User: The target is the LigA protein from Kutzneria: MPTIPAPRSACDPLRGAADTFIVSLHTVVHAPRQTARTRAVLRACRDHVSRFLPGLPSDARVINTRNCRDGGGGVLLLDHPLGVGDTCIVEYEVNLAPADHWEQVLTAPAWDLVIQVRFHAAAVPVRCWGYRGDRGGRVVEEAVGLTGGRSAHTVTLDARPGVHGIRWEWR

The starting minibinder is: MEEKFKKAYELSLKMFGDEVKARLFVAFLKRMGNYSADTLKDAFKQFIENYGFTEEDYNLVKSPAYSSFIYDLEKVLN

Folding the sequences together gives this model.
């Protein structure tokens, strides 16, 4: 696989704690009902990597996967074990209870973190906010606009571990 | 230095028609060490495969605009 630059020190200062580095994590949420589909590009930080912990909400139920399978307990099992430096692409889709936010917990850094929320035509919020913070709190919040009238997104480059999300206000 | 990536963003936004994809592609470019036509073509294809947004995205290399885009990127980044 040519030309994806290796993350410099993807397995850097806290590397003993993580099996994988997240090159890209891109989630599309369909609200209000709520489903979320994620495409993750992962690089192994050690040999014999067979699991990925995607940081799913506790009420998430996995309904679809590609190149991985649901291991239960918030764990995804990779279809093929990875050696150090190997890259794989996994996809997974979850159902959640309806909510006014969607939140990604990162336990490791990610080069690219994308959250997109697509709203049903009958349920378009009046405002959307992107947020990030440590566990249990928000640190930074910014307004995000609706694109095409019904979609909001955030792009966080070189995302740090912690909580990243979009929340919206119905009225 | 930042100016060339601002121009690369404008080119990418025109090519992808999408702010998210353009931001992600420019970030991908910033992580490269070489901006030859060959490495840019490889980077574009790898980016589309990794980030696989739609069938339309997969077909961009067949677009009439693709060769001009790669040429313009090479000029801007060098």
């Amino acid at each position: 696989m040519p030309t994806i630059p290796a993350p410099r020190s993807a397995c850097d200062p806290l590397r003993g704690a993580a099996d994988t580095f997240i090159v890209s994590l891109h989630t599309v949420v369909h609200a209000p009902r709520q489903t979320a589909r994620t495409r993750a590009v992962l690089r192994a930080c050690r040999d014999h990597v067979s699991r990925f912990l995607p940081g799913l909400p506790s009420d998430a139920r996995v309904i679809n996967t590609r190149n991985c399978r649901d291991g239960g307990g918030g764990v995804l099992l990779l279809d093929h074990p990875l050696g150090v430096g190997d890259t794989c692409i996994v996809e997974y889709e979850v159902n959640l209870a309806p909510a006014d936010h969607w939140e990604q917990v990162l336990t490791a850094p990610a080069w690219d973190l994308v959250i997109q929320v697509r709203f049903h035509a009958a349920a378009v919020p009046v405002r959307c906010w992107g947020y990030r913070g440590d566990r249990g709190g928000r640190v930074v919040e910014e307004a995000v606009g609706l694109t095409g009238g019904r979609s909001a997104h955030t792009v966080t480059l070189d995302a740090r571990p912690g909580v990243h999300g979009i929340r919206w206000e119905w009225r | 230095m930042e100016e060339k990536f601002k121009k690369a963003y404008e080119l990418s936004l025109k090519m992808f028609g999408d702010e998210v994809k353009a931001r992600l592609f420019v970030a991908f470019l910033k992580r490269m060490g070489n901006y030859s036509a060959d490495t840019l073509k490889d980077a574009f294809k790898q980016f589309i495969e990794n980030y696989g947004f739609t069938e339309e995205d997969y077909n961009l290399v067949k677009s009439p605009a693709y060769s001009s885009f790669i040429y313009d990127l090479e000029k801007v980044l060098n």

Model: All structures and binding changes here are computed predictions, not laboratory measurements.

User: What is your verdict on N50L in the binder: a help, a hindrance, or neither?

Model: A predicted help, so this mutant becomes the working design. In helix 3, N50 rests against target V41, while L50 meets target I4, which binder F28 stops touching. The backbone hydrogen bond to target R39 remains. Leucine probably suits these nonpolar neighbours better than a polar amide does.

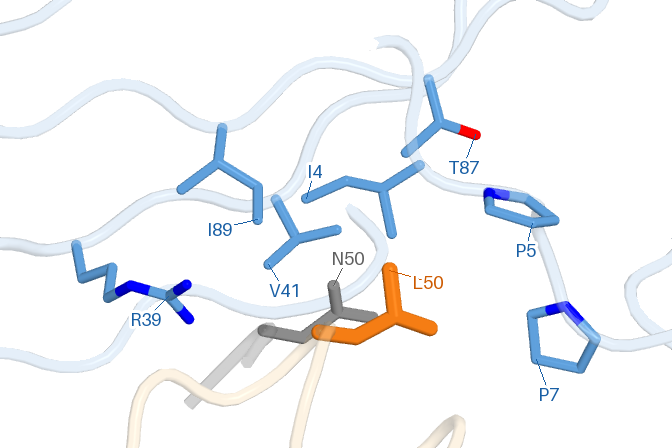
N50L, with the old side chain gray, the new one orange, and target residues including I4, R39 and V41 blue. In every panel, a dashed line is a polar contact in that particular model; the text follows the consensus of the predictions, so the two can differ.

User: Is F53Q a neutral change as far as binding goes?

Model: No, it's predicted to be beneficial, and it is kept. In the working design, loop residue F53 has no consistent target contact. Q53 grazes target H26 and R39, and binder G52 gains a backbone hydrogen bond to R39. A flexible polar side chain may help the loop settle beside that arginine.

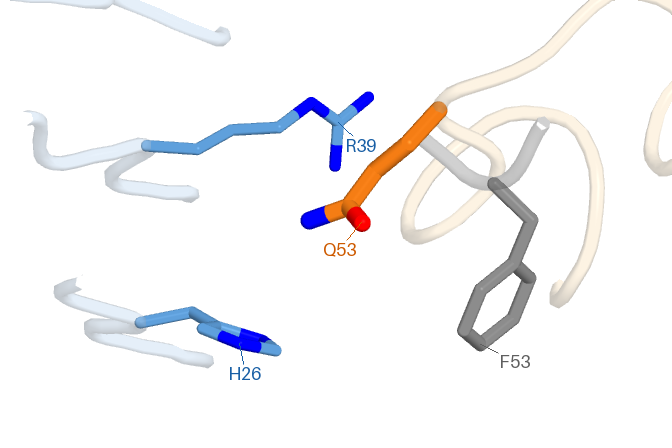
F53Q beside target H26 and R39.

User: Is the mutant with R23K and Q53F a stronger binder than the working design?

Model: No, it's predicted to be weaker, so both are dropped. In helix 2, K23 touches target V155 as arginine does, and binder E19 gains contact with target H153. However, F53 loses the light contacts with target H26 and R39, and binder G52 loses its hydrogen bond. Undoing the helpful F53Q is a plausible cause, though lysine's own effect isn't isolated.

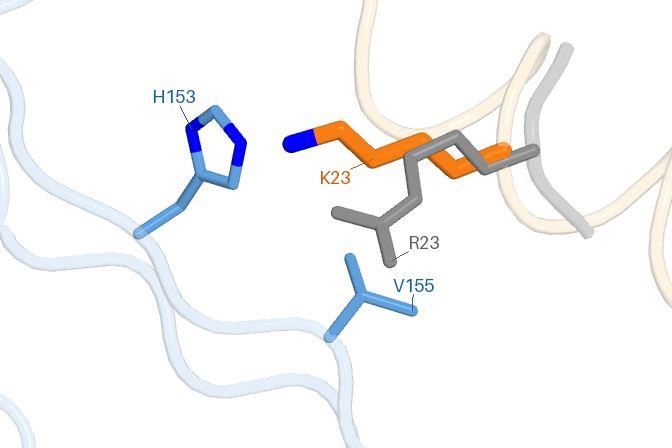
R23K beside target H153 and V155.

User: Any binding benefit from R23I with Q46T?

Model: Yes, a predicted benefit, and both join the working design. I23 keeps the contact with target V155 and adds L157, while T46 in helix 3 touches target P2 as glutamine does. Trading a charge for a branched hydrocarbon seems to suit the valine and leucine patch, but neither substitution can be credited alone.

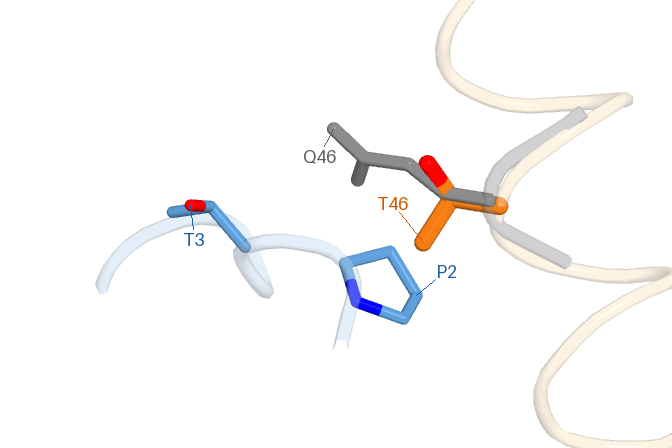
Q46T beside target P2 and T3.

User: Is R31H bad news for binding?

Model: Yes, very bad news in the predictions, so R31 stays. From helix 2, arginine forms salt bridges with target D112 and D158, lies against target W111 and hydrogen-bonds to its backbone. Histidine exchanges all this for contact with target P5 and a hydrogen bond to target R8. It is probably too short, and too seldom charged, to serve the acidic pair.

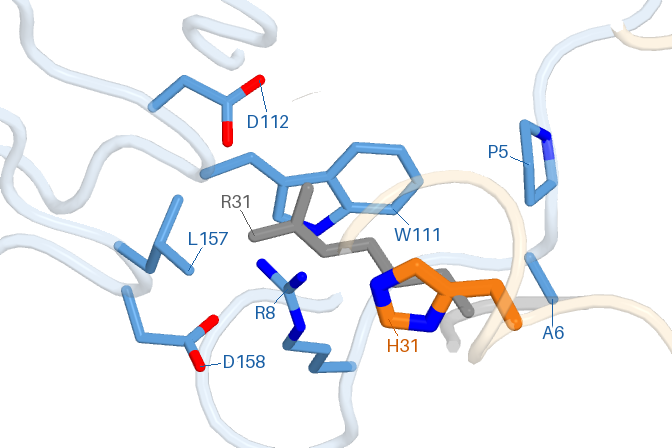
R31H among target P5, R8, W111, D112 and D158.

User: Is F28I a help, a hindrance, or neither?

Model: A large predicted hindrance, and it is discarded. Neither side chain at this helix 2 position holds a steady target contact, although binder T46 loses touch with target P2. The contacts don't explain so large a drop; the ring may support the binder's own fold.

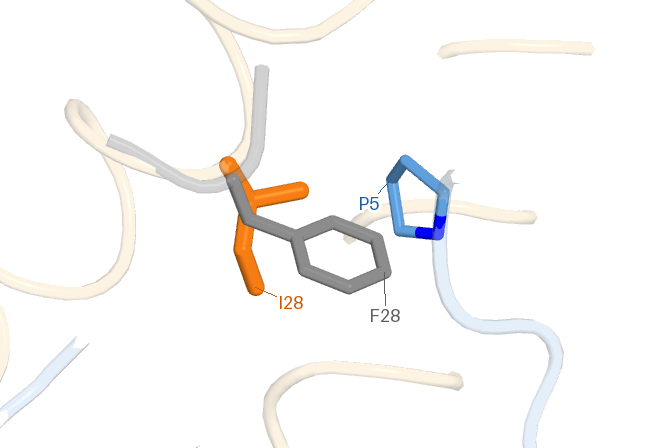
F28I near target P5.

User: Is E19L with F28V neutral for binding?

Model: No, the pair is computed to be highly detrimental, and neither is kept. In helix 2, E19 hydrogen-bonds to target H153, whereas leucine only brushes H153 and T147. V28 reaches target I4, but binder I23, E49 and L50 lose their respective contacts with target L157, P2 and I4. Given F28I, losing the ring is a reasonable suspect, though the missing hydrogen bond may also matter.

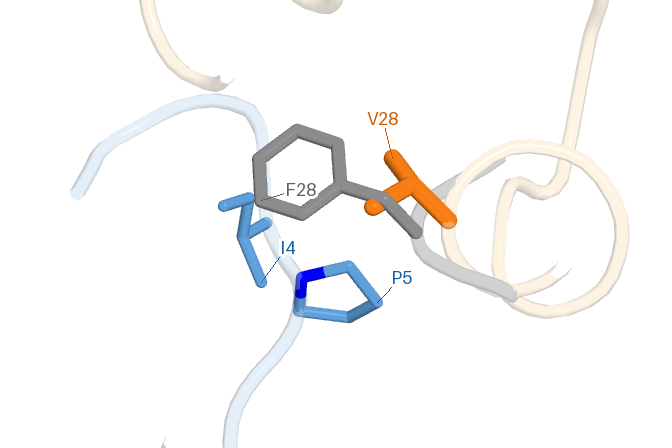
F28V near target I4 and P5.

User: Does the E49H mutant bind more strongly than the working design?

Model: No, it's predicted to be equivalent, so E49 stays in helix 3. Histidine retains the contact with target P2 and the backbone hydrogen bond to target R39. It also reaches target M1, to no evident advantage.

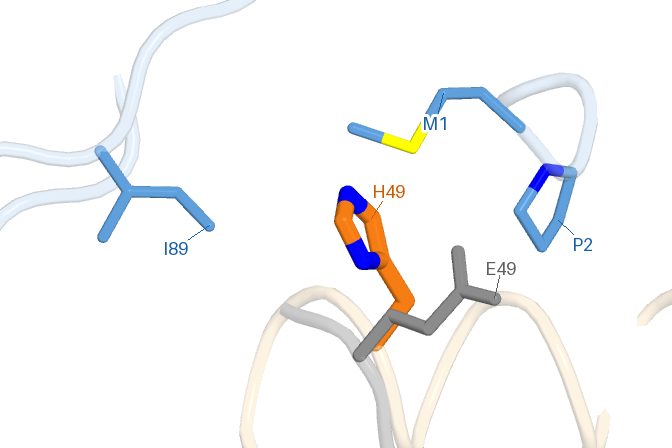
E49H near target M1, P2 and I89.

User: Any binding benefit from L24I?

Model: None. It's a severe predicted liability, so L24 stays. Leucine in helix 2 sits against target D112 and V114, and isoleucine keeps both while adding target V155. The contacts alone don't explain the loss, but branching next to the backbone may fit this spot poorly.

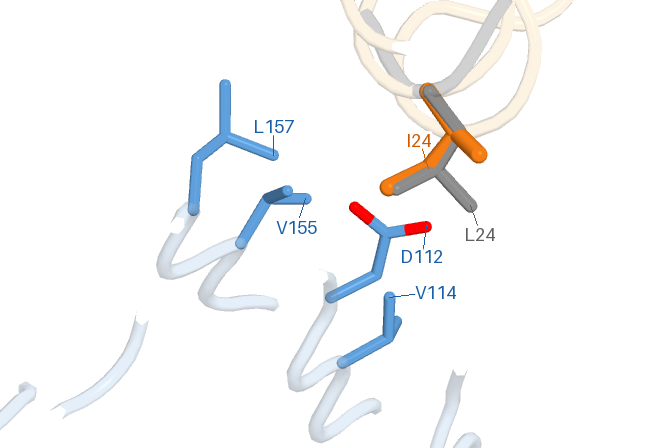
L24I among target D112, V114, V155 and L157.

User: Is E49A bad news for binding?

Model: No, neither good nor bad as modelled, and the working design is unchanged. Alanine still touches target P2, though the backbone hydrogen bond to target R39 disappears. Both that bond and glutamate's charge appear dispensable.

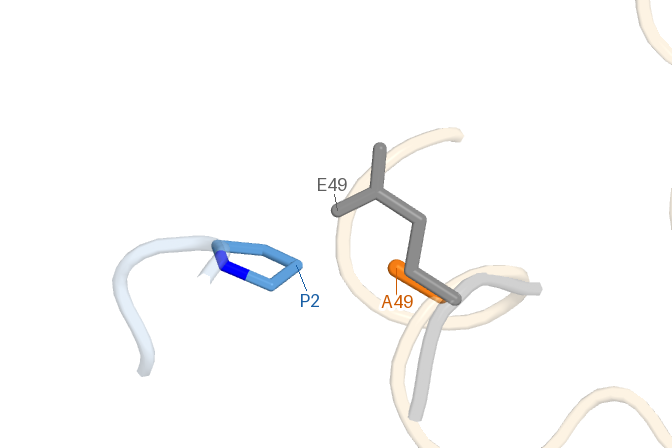
E49A beside target P2.

User: What is your verdict on I23F: help, hindrance, or neither?

Model: A predicted hindrance, so I23 remains. Both side chains lie against target V155 and L157. With the partners unchanged, shape is the likely difference: a broad, rigid ring may fit this patch less well than isoleucine.

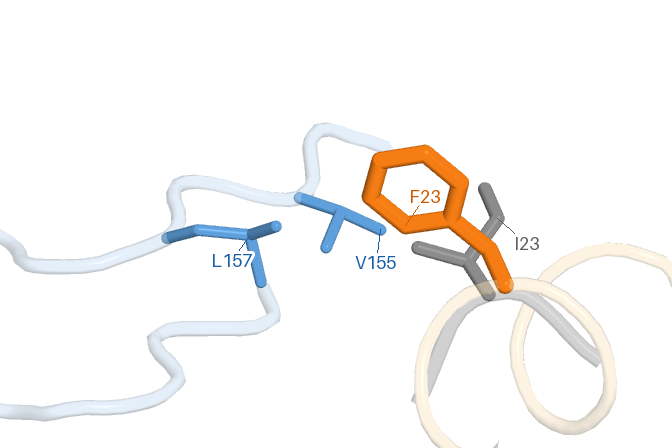
I23F beside target V155 and L157.

User: Is A27Y a neutral substitution?

Model: No, it's expected to weaken binding, and it is dropped. Alanine in helix 2 already touches target L157, and the much larger tyrosine finds no new partner. The helix probably lies too close to the target here to welcome extra bulk.

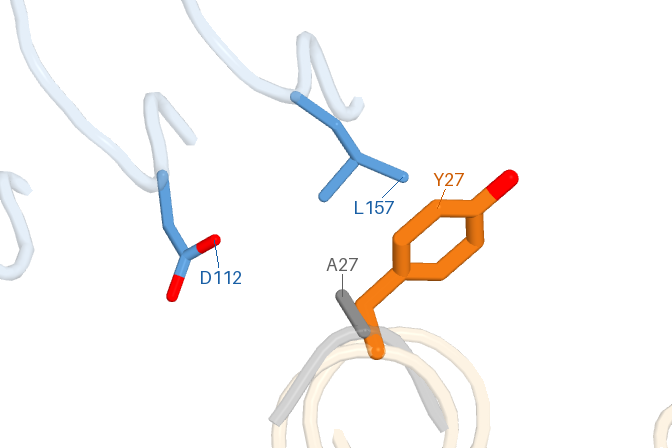
A27Y near target D112 and L157.

User: Is the V61I mutant a stronger binder than the working design?

Model: No, it's computed to be equivalent, so V61 stays. Neither residue makes lasting contact with the target from helix 4, which fits a conservative substitution having little effect.

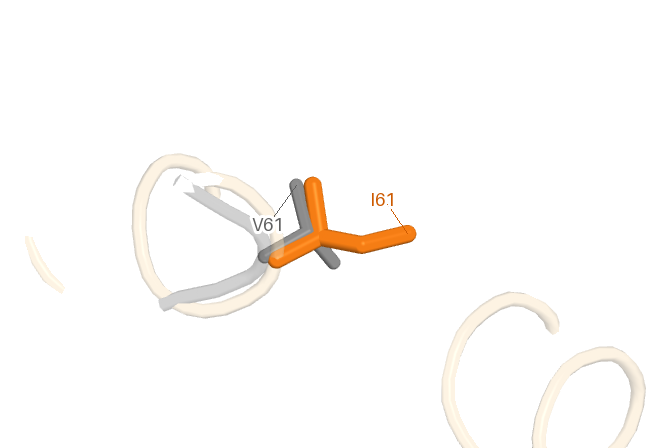
V61I, with no target residue close enough to draw.

User: Any binding benefit from E49D?

Model: No predicted benefit, no harm, and it isn't adopted. Aspartate keeps the contact with target P2 but loses the backbone hydrogen bond to target R39. Binder T46 also parts from target P2, and binder L50 from target V41. This part of the interface seems to tolerate small rearrangements.

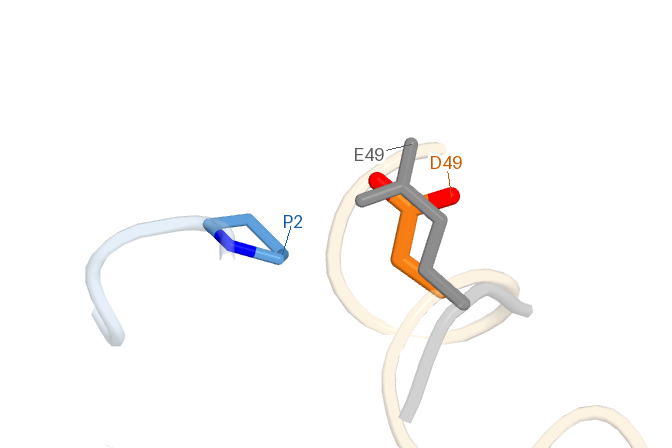
E49D beside target P2.

User: Is L24F bad news for binding?

Model: Yes, predicted binding is far worse, so L24 stays. Phenylalanine keeps target D112 and V114 and extends to V155 and L157. Binder Y51 gains target V23, while binder V20 loses target H153. As with L24I, reaching more residues accompanies a worse result, suggesting that this site needs leucine's particular shape.

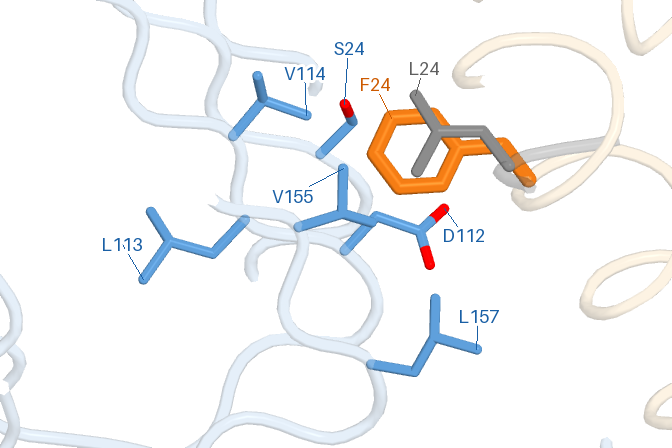
L24F among target residues including D112, V114, V155 and L157.

User: Is T39G in the binder a help, a hindrance, or neither?

Model: A predicted help, and it joins the working design. Neither threonine nor glycine at this helix 3 position has a steady target contact. Elsewhere, binder F28 and M32 gain contact with target W111, and binder Y51 with target V23. The effect looks indirect: removing the side chain may let the helices settle differently against the target.

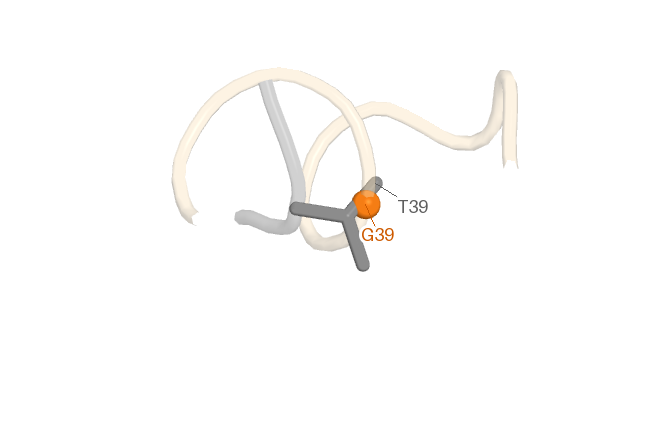
T39G, with no target residue near enough to show.

User: Which design is best overall?

Model: The one carrying R23I, T39G, Q46T, N50L and F53Q. It is predicted to bind far better than the start, and its interface is modelled with confidence: MEEKFKKAYELSLKMFGDEVKAILFVAFLKRMGNYSADGLKDAFKTFIELYGQTEEDYNLVKSPAYSSFIYDLEKVLN

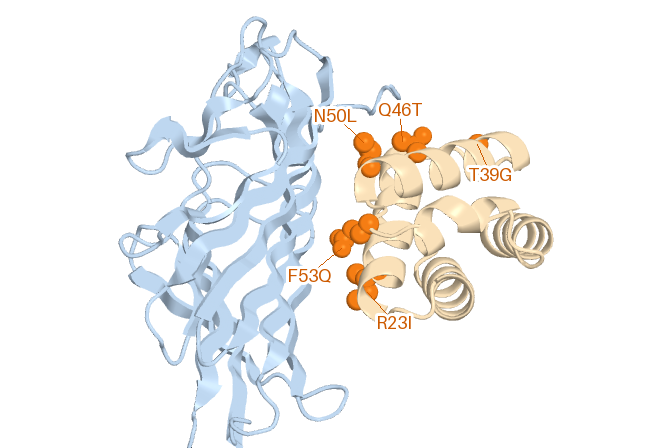
The final complex, with the target pale blue, the binder pale orange, and side chains that differ from the start as orange spheres.

User: What does this target want from a binder?

Model: The predictions favor closely fitted nonpolar side chains along helix 2, where binder V20, I23, L24 and A27 cover target V114, V155 and L157. That means leucine at 24, isoleucine over phenylalanine at 23, and something small at 27. Polar interactions flank this patch. Binder R31 pairs with target D112 and D158, apparently needing its length and positive charge, while binder E19, never varied alone, hydrogen-bonds to target H153. Binder F28 and M32 lie against target W111.

In helix 3 and the following loop, they favor leucine at 50 against target P2, I4 and V41, and glutamine at 53 beside target R39, which bonds to the backbone of binder L50 and G52. Binder Y51 hydrogen-bonds to target D112, though no mutant tests it. Glycine is preferred to threonine at binder position 39, while positions 49 and 61 tolerate the substitutions tried.

The predictions argue most strongly against histidine at 31, isoleucine or phenylalanine at 24, and a smaller branched residue in place of F28. They also disfavor the aromatic rings tried at 23, 27 and 53.